Mutations in an antibody Fv against a DUF2914 domain-containing protein

Target, a DUF2914 domain-containing protein from Cytophagales: MTFEPTSQLLAFVLPMSFRKGDLTFSRATNARDEIHISVAPDTKPRHVVSTAQLAKGIWRVVLNWSDGRLQYHDEKEISVV

Starting Fv, numbered sequentially along each chain: VH: QVQLVQSGAEVKKPGSSVKVSCKASGGSLISFAVSWVRQAPGQGLEWMGWILLIFGYTNYAQKFQGRVIITADESSNTAYMELNSLKSEDTAVYYCAKGRLYLIPDTGFNIIYHIDIWGQGTMVTVSS VL: DIVLTQTPLSLPVSLGDQASISCRSSQSLDEDFGDTYLHWYLQKPGQSPKLLIYKVSNRESGVPDRFSGSGSGTDFTLKISRVEAEDLGVYFCSQGDYSYPQTFGAGTKLELK

In silico complex, binder last:
């Protein structure tokens, strides 16, 4: 998972065969307040989310995904200015 | 289970404003999108706009731009829709609704949603 | 804006009948995403709308399996295999793709003959 602050983008790559994914944004100062965004299977492996409308501050971003057999986890802290 | 409870019915005069509240329970308001949709008597559904509080932004349907203000108060777990300069054709039931969010690939702003839970509705009648 | 055209506007039935409701969009809903974001709602008399089917064919939790959705491109269908009294009301299709104005069909009233 790669954050590109100049382009205001968060990018990640999933295999074409993934079955489900969940992308979670939460404020670093309040982990209870989180929003879940479903990541649906797609014909393209690269996924991009714009951070341009994300409120300024420190965010914890968690990606959980599955290929139907195993669960995978990726996590990043990003600073939105 | 998230539930949305709205403020009571209102009768308003033309030219005035109305502010409808939408209190969430069973989940934090910050964790989902809140949409506002209205339904004039015997008519279909009309989307007015939404707020995505955790991202700190709002978006309005062009028809309502300049007349509608959608806000939320995290401390009271309540969203609000204010409609100004009321006309008789604004007589409708106003719904708040919770949206389930999806990431769509390869676009600029690429979060979309569908409504899954609706409030009970608030009747607003505009008459002289 | 994407226009959704529902047919019929009124569908009289007897209990136990099969019912079929059509929703046609003014442009294809498939081409911009991997999924198709076409949804179905039921509004019973005096109640707020309730989600039945999301993304064409997925039943919301608690929705009986007599409801099914299908379609692609511009043509979508909601079917009820055996109509029960609790199924009466107005059915709306909706779309909420990347264009922020979500739009709804005008509704199909399912009512007793």
């Amino acid at each position: 998972m790669t954050f590109e602050p100049t382009s205001q983008l968060l990018a990640f790559v999933l295999p074409m065969s993934f079955r489900k994914g969940d992308l979670t944004f939460s404020r670093a100062t309040n982990a209870r307040d989180e929003i879940h965004i479903s990541v649906a299977p797609d014909t393209k492996p690269r996924h991009v989310v714009s951070t341009a409308q994300l409120a300024k501050g420190i965010w914890r971003v968690v990606l959980n995904w599955s290929d139907g057999r195993l669960q995978y986890h990726d996590e990043k802290e990003i600073s939105v200015v | 289970q998230v539930q949305l409870v709205q403020s009571g019915a209102e009768v308003k005069k033309p030219g005035s404003s109305v502010k409808v509240s939408c209190k969430a329970s069973g989940g934090s308001l910050i964790s989902f999108a809140v949409s506002w949709v209205r339904q004039a008597p015997g008519q279909g559904l009309e989307w007015m706009g939404w707020i995505l509080l955790i991202f700190g932004y709002t978006n309005y349907a062009q028809k309502f731009q300049g007349r509608v203000i959608i806000t939320a108060d995290e401390s009271s777990n309540t969203a609000y829709m204010e409609l100004n300069s009321l006309k008789s054709e604004d007589t409708a039931v106003y719904y708040c609704a919770k949206g389930r969010l999806y990431l769509i690939p390869d676009t600029g702003f690429n979060i979309i949603y569908h409504i899954d839970i609706w409030g009970q509705g608030t009747m607003v009648t505009v008459s002289s | 804006d994407i226009v959704l055209t529902q047919t019929p506007l009124s569908l009289p039935v007897s209990l136990g009948d099969q019912a079929s409701i059509s929703c046609r969009s003014s442009q294809s809903l498939d081409e911009d995403f991997g999924d198709t974001y076409l949804h179905w709602y039921l509004q019973k008399p005096g109640q707020s709308p309730k989600l039945l089917i999301y993304k064409v064919s997925n039943r919301e939790s608690g929705v009986p399996d007599r409801f099914s959705g299908s379609g692609s491109g511009t043509d979508f269908t909601l079917k009820i295999s055996r109509v029960e009294a609790e199924d009466l009301g107005v059915y709306f299709c909706s779309q909420g793709d990347y264009s922020y104005p979500q739009t709804f069909g005008a509704g199909t009233k399912l009512e007793l003959k």

All structures and binding effects described here were computed, and none was measured.

Design 1. Heavy-chain T107E and F109G were predicted to be beneficial, and this design became the incumbent. In CDR-H3, Phe109 had rested against target Gln53, whereas Gly109 formed a backbone hydrogen bond with target Ser50, perhaps because glycine let the main chain approach more closely. Glu107 only grazed the target. Heavy-chain Leu103 gained packing against target Val48, while heavy-chain Asn110 lost its hydrogen bond to that residue.

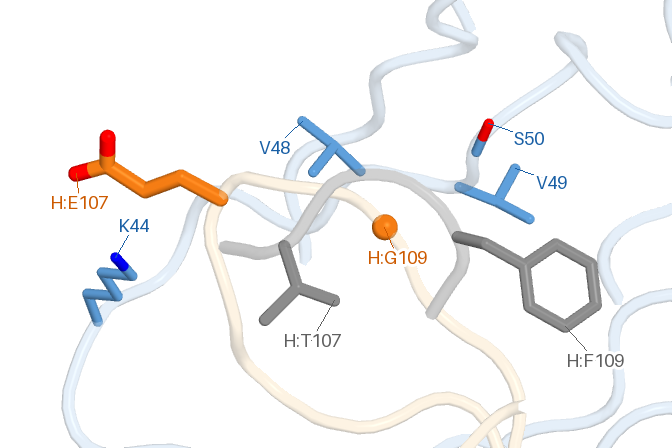
Heavy-chain F109G and T107E near target Lys44, Val48 and Ser50, with the old binder superimposed on the new pose (old side chains gray, new orange, target blue). These views use one predicted model apiece and draw its polar contacts as dashes; only those that persist from model to model count as bonds in the text.

Design 2. With heavy-chain L101A, Y102F and L103Y, the Fv was expected to be a much weaker binder than the incumbent. The two CDR-H3 leucines had formed backbone hydrogen bonds with target Ser38 and covered a hydrophobic surface: Leu101 met target Ile35 and Ile37, and Leu103 met target Phe12, Val39, Val48 and Val49. The variant could not be placed reliably. Alanine may have been too small or tyrosine too bulky, but the effects were not separated.

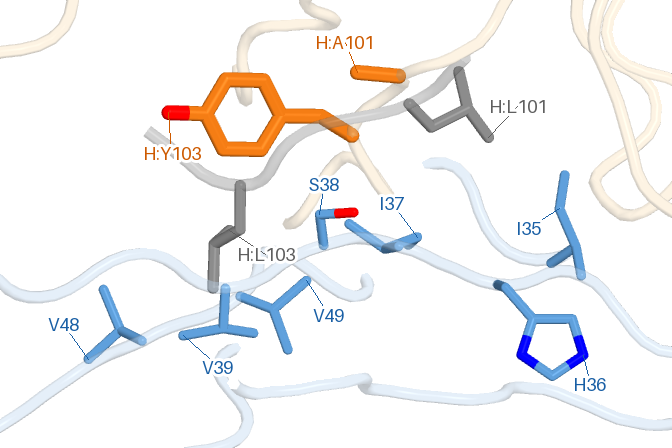
Heavy-chain L103Y and L101A, overlaid on the earlier pose, near target Ile37, Ser38 and Val49.

Design 3. Heavy-chain I54L and F55W gave a superior score and were carried forward. In CDR-H2, Leu54 kept the contacts with target Ile35 and Trp59 and exchanged Glu34 for Arg27. Trp55 retained target Phe25, Ile37 and Leu54 and reached Val49, but gave up Ile35, Trp59 and a backbone hydrogen bond with Ala55. The larger ring may have filled this hydrophobic patch better, although either mutation could have been responsible.

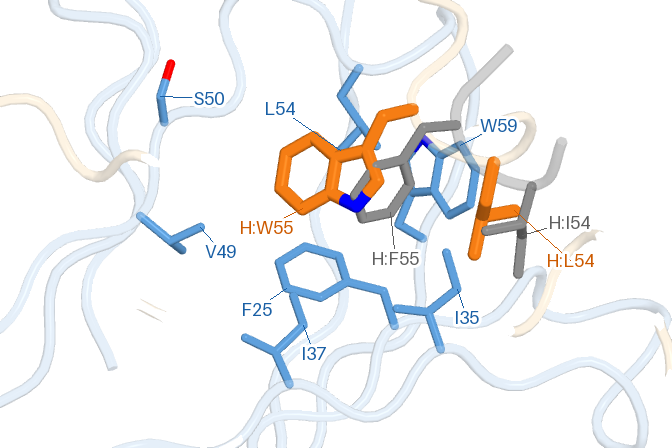
Heavy-chain F55W and I54L among target Phe25, Ile35, Ile37, Val49 and Trp59.

Design 4. The predicted effect of heavy-chain G56N and R100H was negative. Asn56 in CDR-H2 only brushed target Gln53 and Ala55. His100 in CDR-H3 hydrogen-bonded to target Ser38, where arginine had made no lasting contact, and heavy-chain Glu107 gained a salt bridge with target Lys44. These added contacts did not explain the decline.

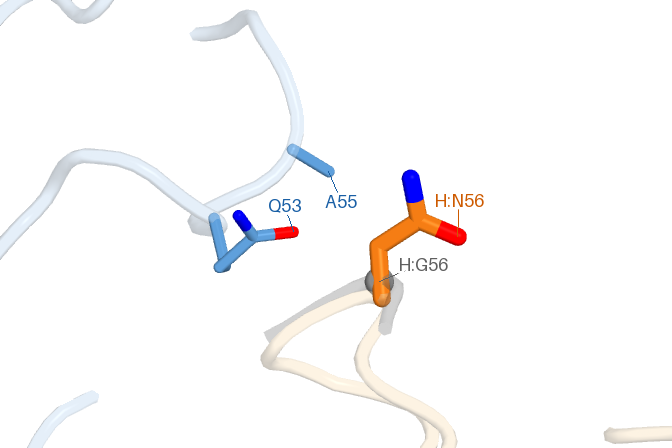
Heavy-chain G56N beside target Gln53 and Ala55.

Design 5. Heavy-chain L52M and Y57L, both in CDR-H2, were predicted to be deleterious. Leu57 lay against target Gln53 as tyrosine had, but Met52 kept little of leucine's contact with target Ile35. The flexible, unbranched side chain possibly fitted that surface less well.

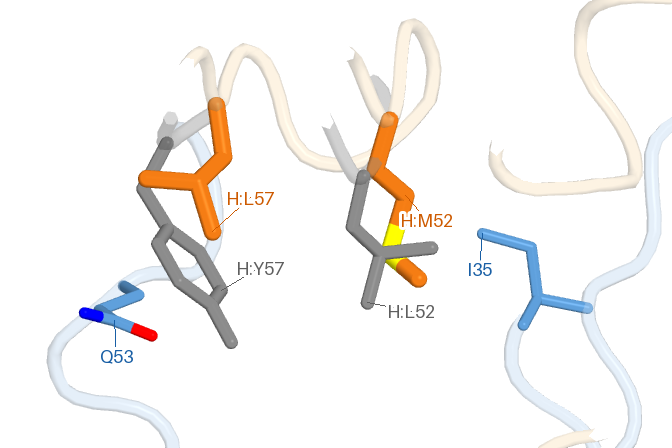
Heavy-chain Y57L and L52M with target Ile35 and Gln53.

Design 6. Combining heavy-chain L29I and G56N gave what was expected to be a stronger binder, the new incumbent. This time Asn56 hydrogen-bonded to the backbone of target Gln53, and heavy-chain Leu54 gained a backbone hydrogen bond with target Ala55, although heavy-chain Leu52 lost its packing on target Ile35. Position 29 in CDR-H1 had no stable target contact before or after. Given design 4, Ile29 may have helped indirectly, or His100 may have masked a benefit of Asn56 there.

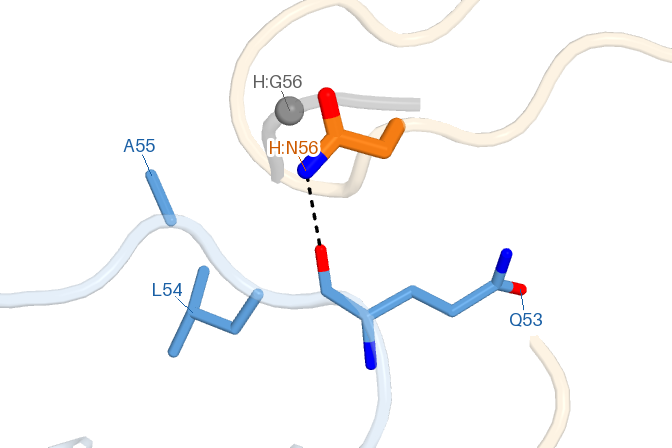
Heavy-chain G56N alongside target Gln53, Leu54 and Ala55.

Design 7. Heavy-chain Y57N, L101Y and L103N made the design far inferior by the score. No dependable pose emerged. Tyr57 had hardly touched the target, so the likelier cause was replacing the leucines that covered target Ile37 and the patch around Val39. Asparagine in particular is a poor partner for nonpolar side chains.

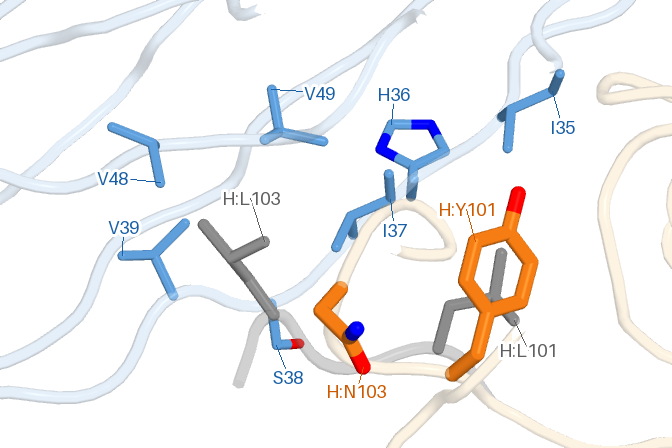
Heavy-chain L103N and L101Y, overlaid on the earlier pose, near target Ile37, Val39 and Val49.

Design 8. Heavy-chain R100H and H114Y were expected to yield a weaker binder. His100 again acquired a hydrogen bond to target Ser38, while position 114 in CDR-H3 engaged the target with neither side chain. The contacts left the loss unexplained.

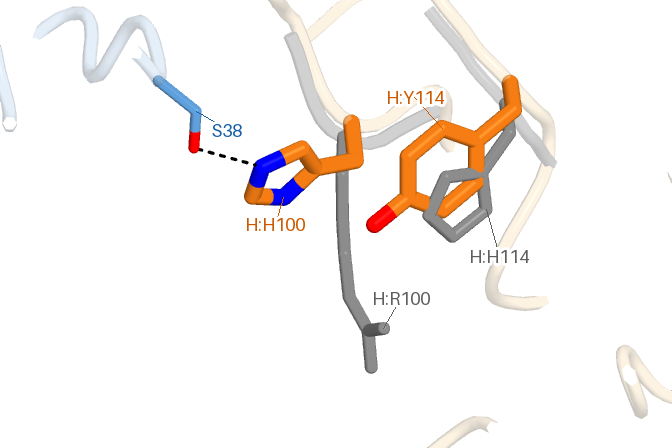
Heavy-chain R100H and H114Y with target Ser38.

Design 9. For heavy-chain Y102V with light-chain Y37L, the predicted effect was strongly negative. Tyr102 had packed against target Ser38, which the shorter valine scarcely reached. The hydrogen bonds gained in design 6 disappeared, as did a salt bridge between heavy-chain Glu74 and target Arg27. Light-chain position 37 made no persistent target contact in either form, but an indirect effect remained possible.

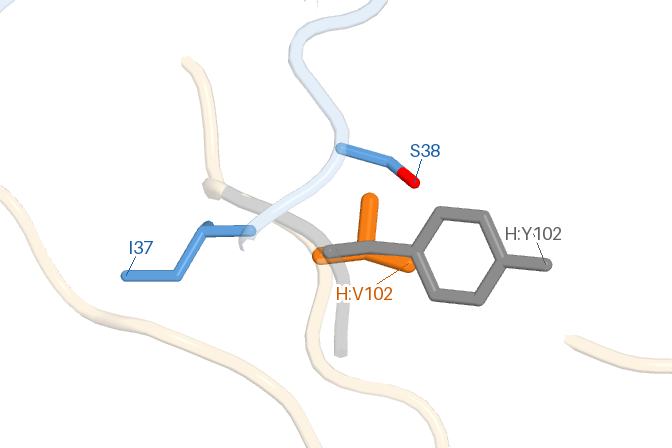
Heavy-chain Y102V beside target Ile37 and Ser38.

Design 10. Heavy-chain Y57W and G109E were predicted to be highly deleterious. Trp57 met target Gln53 more fully than tyrosine had, but Glu109 lost the backbone hydrogen bond with target Ser50, and both hydrogen bonds from design 6 were again absent. Since phenylalanine had also lacked the Ser50 bond, a side chain at position 109 may obstruct that close approach.

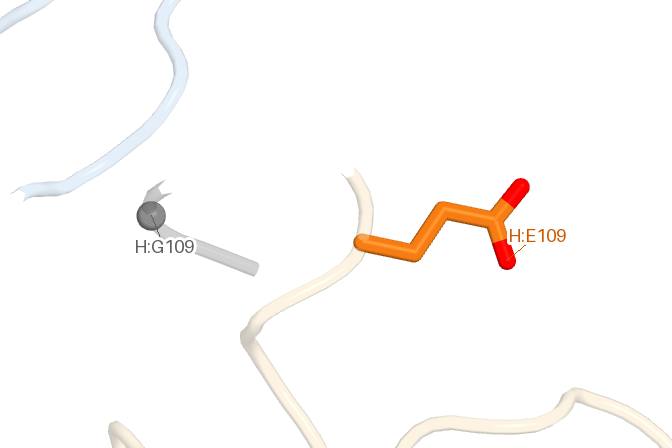
Heavy-chain G109E, with the old binder superimposed on the new pose.

Design 11. A much weaker binder was expected from heavy-chain S28E and Y102D together. Ser28 had touched target Asp33 and Tyr102 target Ser38; the new contacts were uncertain because the complex could not be modelled with confidence. Repulsion between Glu28 and target Asp33, or loss of the aromatic ring at 102, could have contributed.

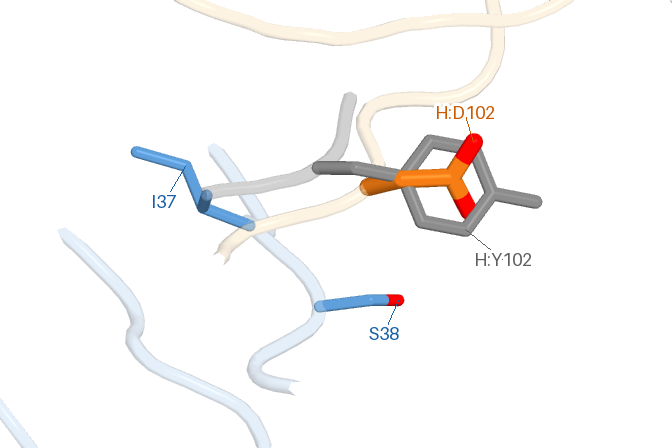
Heavy-chain Y102D, overlaid on the earlier pose, near target Ile37 and Ser38.

Design 12. Heavy-chain I30V and L54F were predicted to be neutral, and the incumbent was retained. Val30 still lay against target Asp33. Phe54 preserved the packing on target Arg27, Ile35 and Trp59 and the backbone hydrogen bond with Ala55, suggesting that both positions tolerated some variation in hydrophobic size.

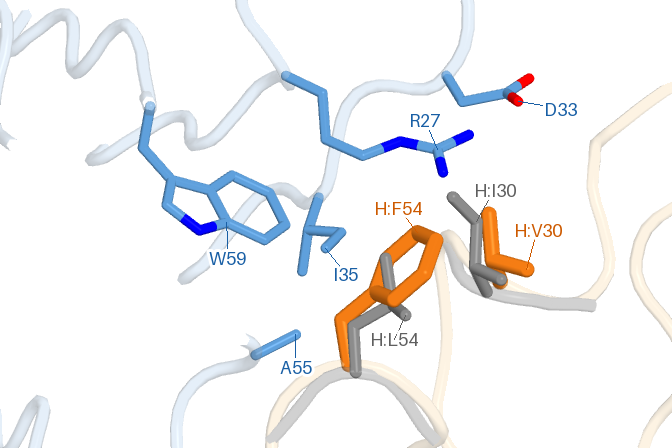
Heavy-chain L54F and I30V among target Arg27, Asp33, Ile35, Ala55 and Trp59.

Design 13. The design carrying heavy-chain L101M and G108E was markedly inferior by the score. Met101 kept the backbone hydrogen bond with target Ser38 but no longer packed against Ile37, and the CDR-H2 hydrogen bonds to target Gln53 and Ala55 were lost. Glu108, like glycine, only skimmed the target. Leucine's branched shape may have mattered at 101, although harm from the added charge could not be excluded.

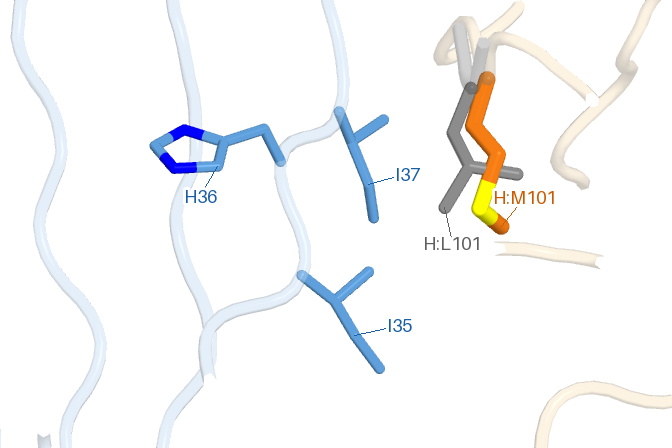
Heavy-chain L101M beside target Ile35, His36 and Ile37.

Design 14. Heavy-chain I30E and L101T had a large negative predicted effect. The binding pose was unresolved. Glutamate would have put a negative charge beside target Asp33, where Ile30 had rested, and the small, polar threonine probably could not cover target Ile37 as leucine had.

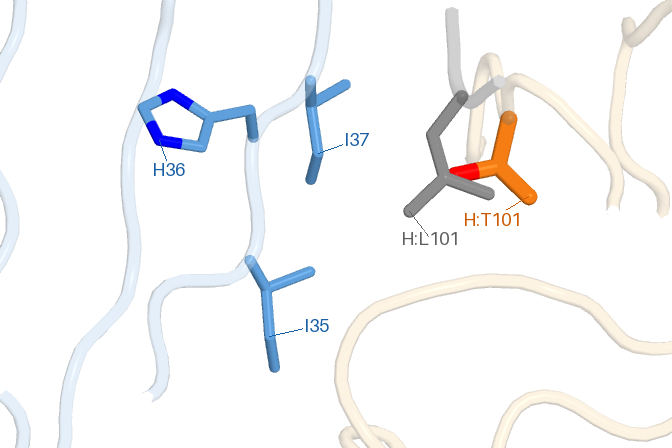
Heavy-chain L101T, overlaid on the earlier pose, near target Ile35, His36 and Ile37.

Design 15. Heavy-chain F32Y, R100H and N110G were predicted to be beneficial and were kept. His100 once more hydrogen-bonded to target Ser38, while positions 32 and 110 remained without stable target contacts. Heavy-chain Ser28 gained a hydrogen bond to target Asp33, heavy-chain Leu54 and Trp55 added packing on target Asp33 and Gln53, respectively, and heavy-chain Ile111 lost target Val49. Because His100 had made the same bond in two inferior designs, the gain may have depended on Tyr32 or Gly110 adjusting the loops.

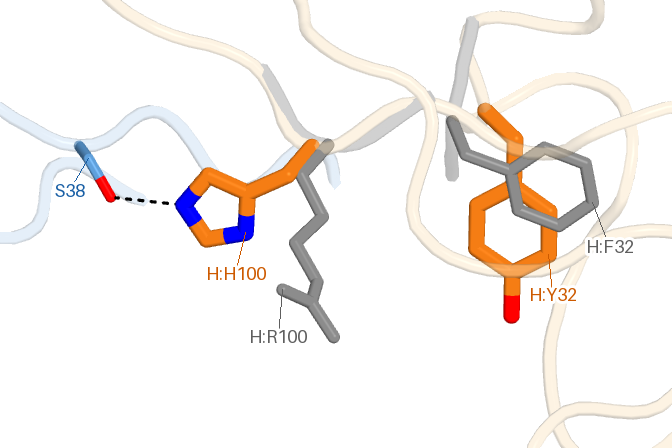
Heavy-chain R100H and F32Y with target Ser38.

Design 15 was the best overall and was expected to be a far stronger binder than the starting Fv. It carried heavy-chain L29I, F32Y, I54L, F55W, G56N, R100H, T107E, F109G and N110G.

Final sequence: VH: QVQLVQSGAEVKKPGSSVKVSCKASGGSIISYAVSWVRQAPGQGLEWMGWILLLWNYTNYAQKFQGRVIITADESSNTAYMELNSLKSEDTAVYYCAKGHLYLIPDEGGGIIYHIDIWGQGTMVTVSS VL: DIVLTQTPLSLPVSLGDQASISCRSSQSLDEDFGDTYLHWYLQKPGQSPKLLIYKVSNRESGVPDRFSGSGSGTDFTLKISRVEAEDLGVYFCSQGDYSYPQTFGAGTKLELK

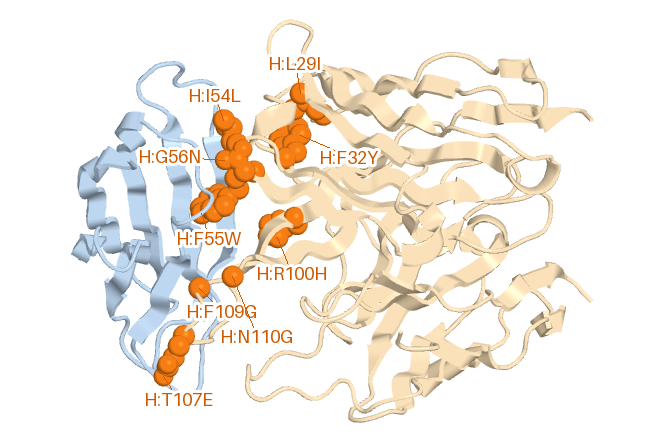
The final complex, with the target pale blue, the binder pale orange and side chains that differ from the start as orange spheres.

The predictions favored a heavy-chain interface combining hydrophobic packing with backbone hydrogen bonds. In CDR-H3, this meant leucines at 101 and 103 over target Ile37 and the Val39 patch, tyrosine at 102 against target Ser38, and glycine at 109 beside target Ser50. In CDR-H2, it meant leucine or phenylalanine at 54, tryptophan at 55 against target Phe25 and Ile37, and Asn56 bonded to the backbone of target Gln53. The predictions disfavored designs that replaced Leu101, Tyr102 or Leu103, restored a side chain at 109, or placed acidic residues at 28 or 30 near target Asp33. Because mutations were always tested in combination, each positional preference remained an inference.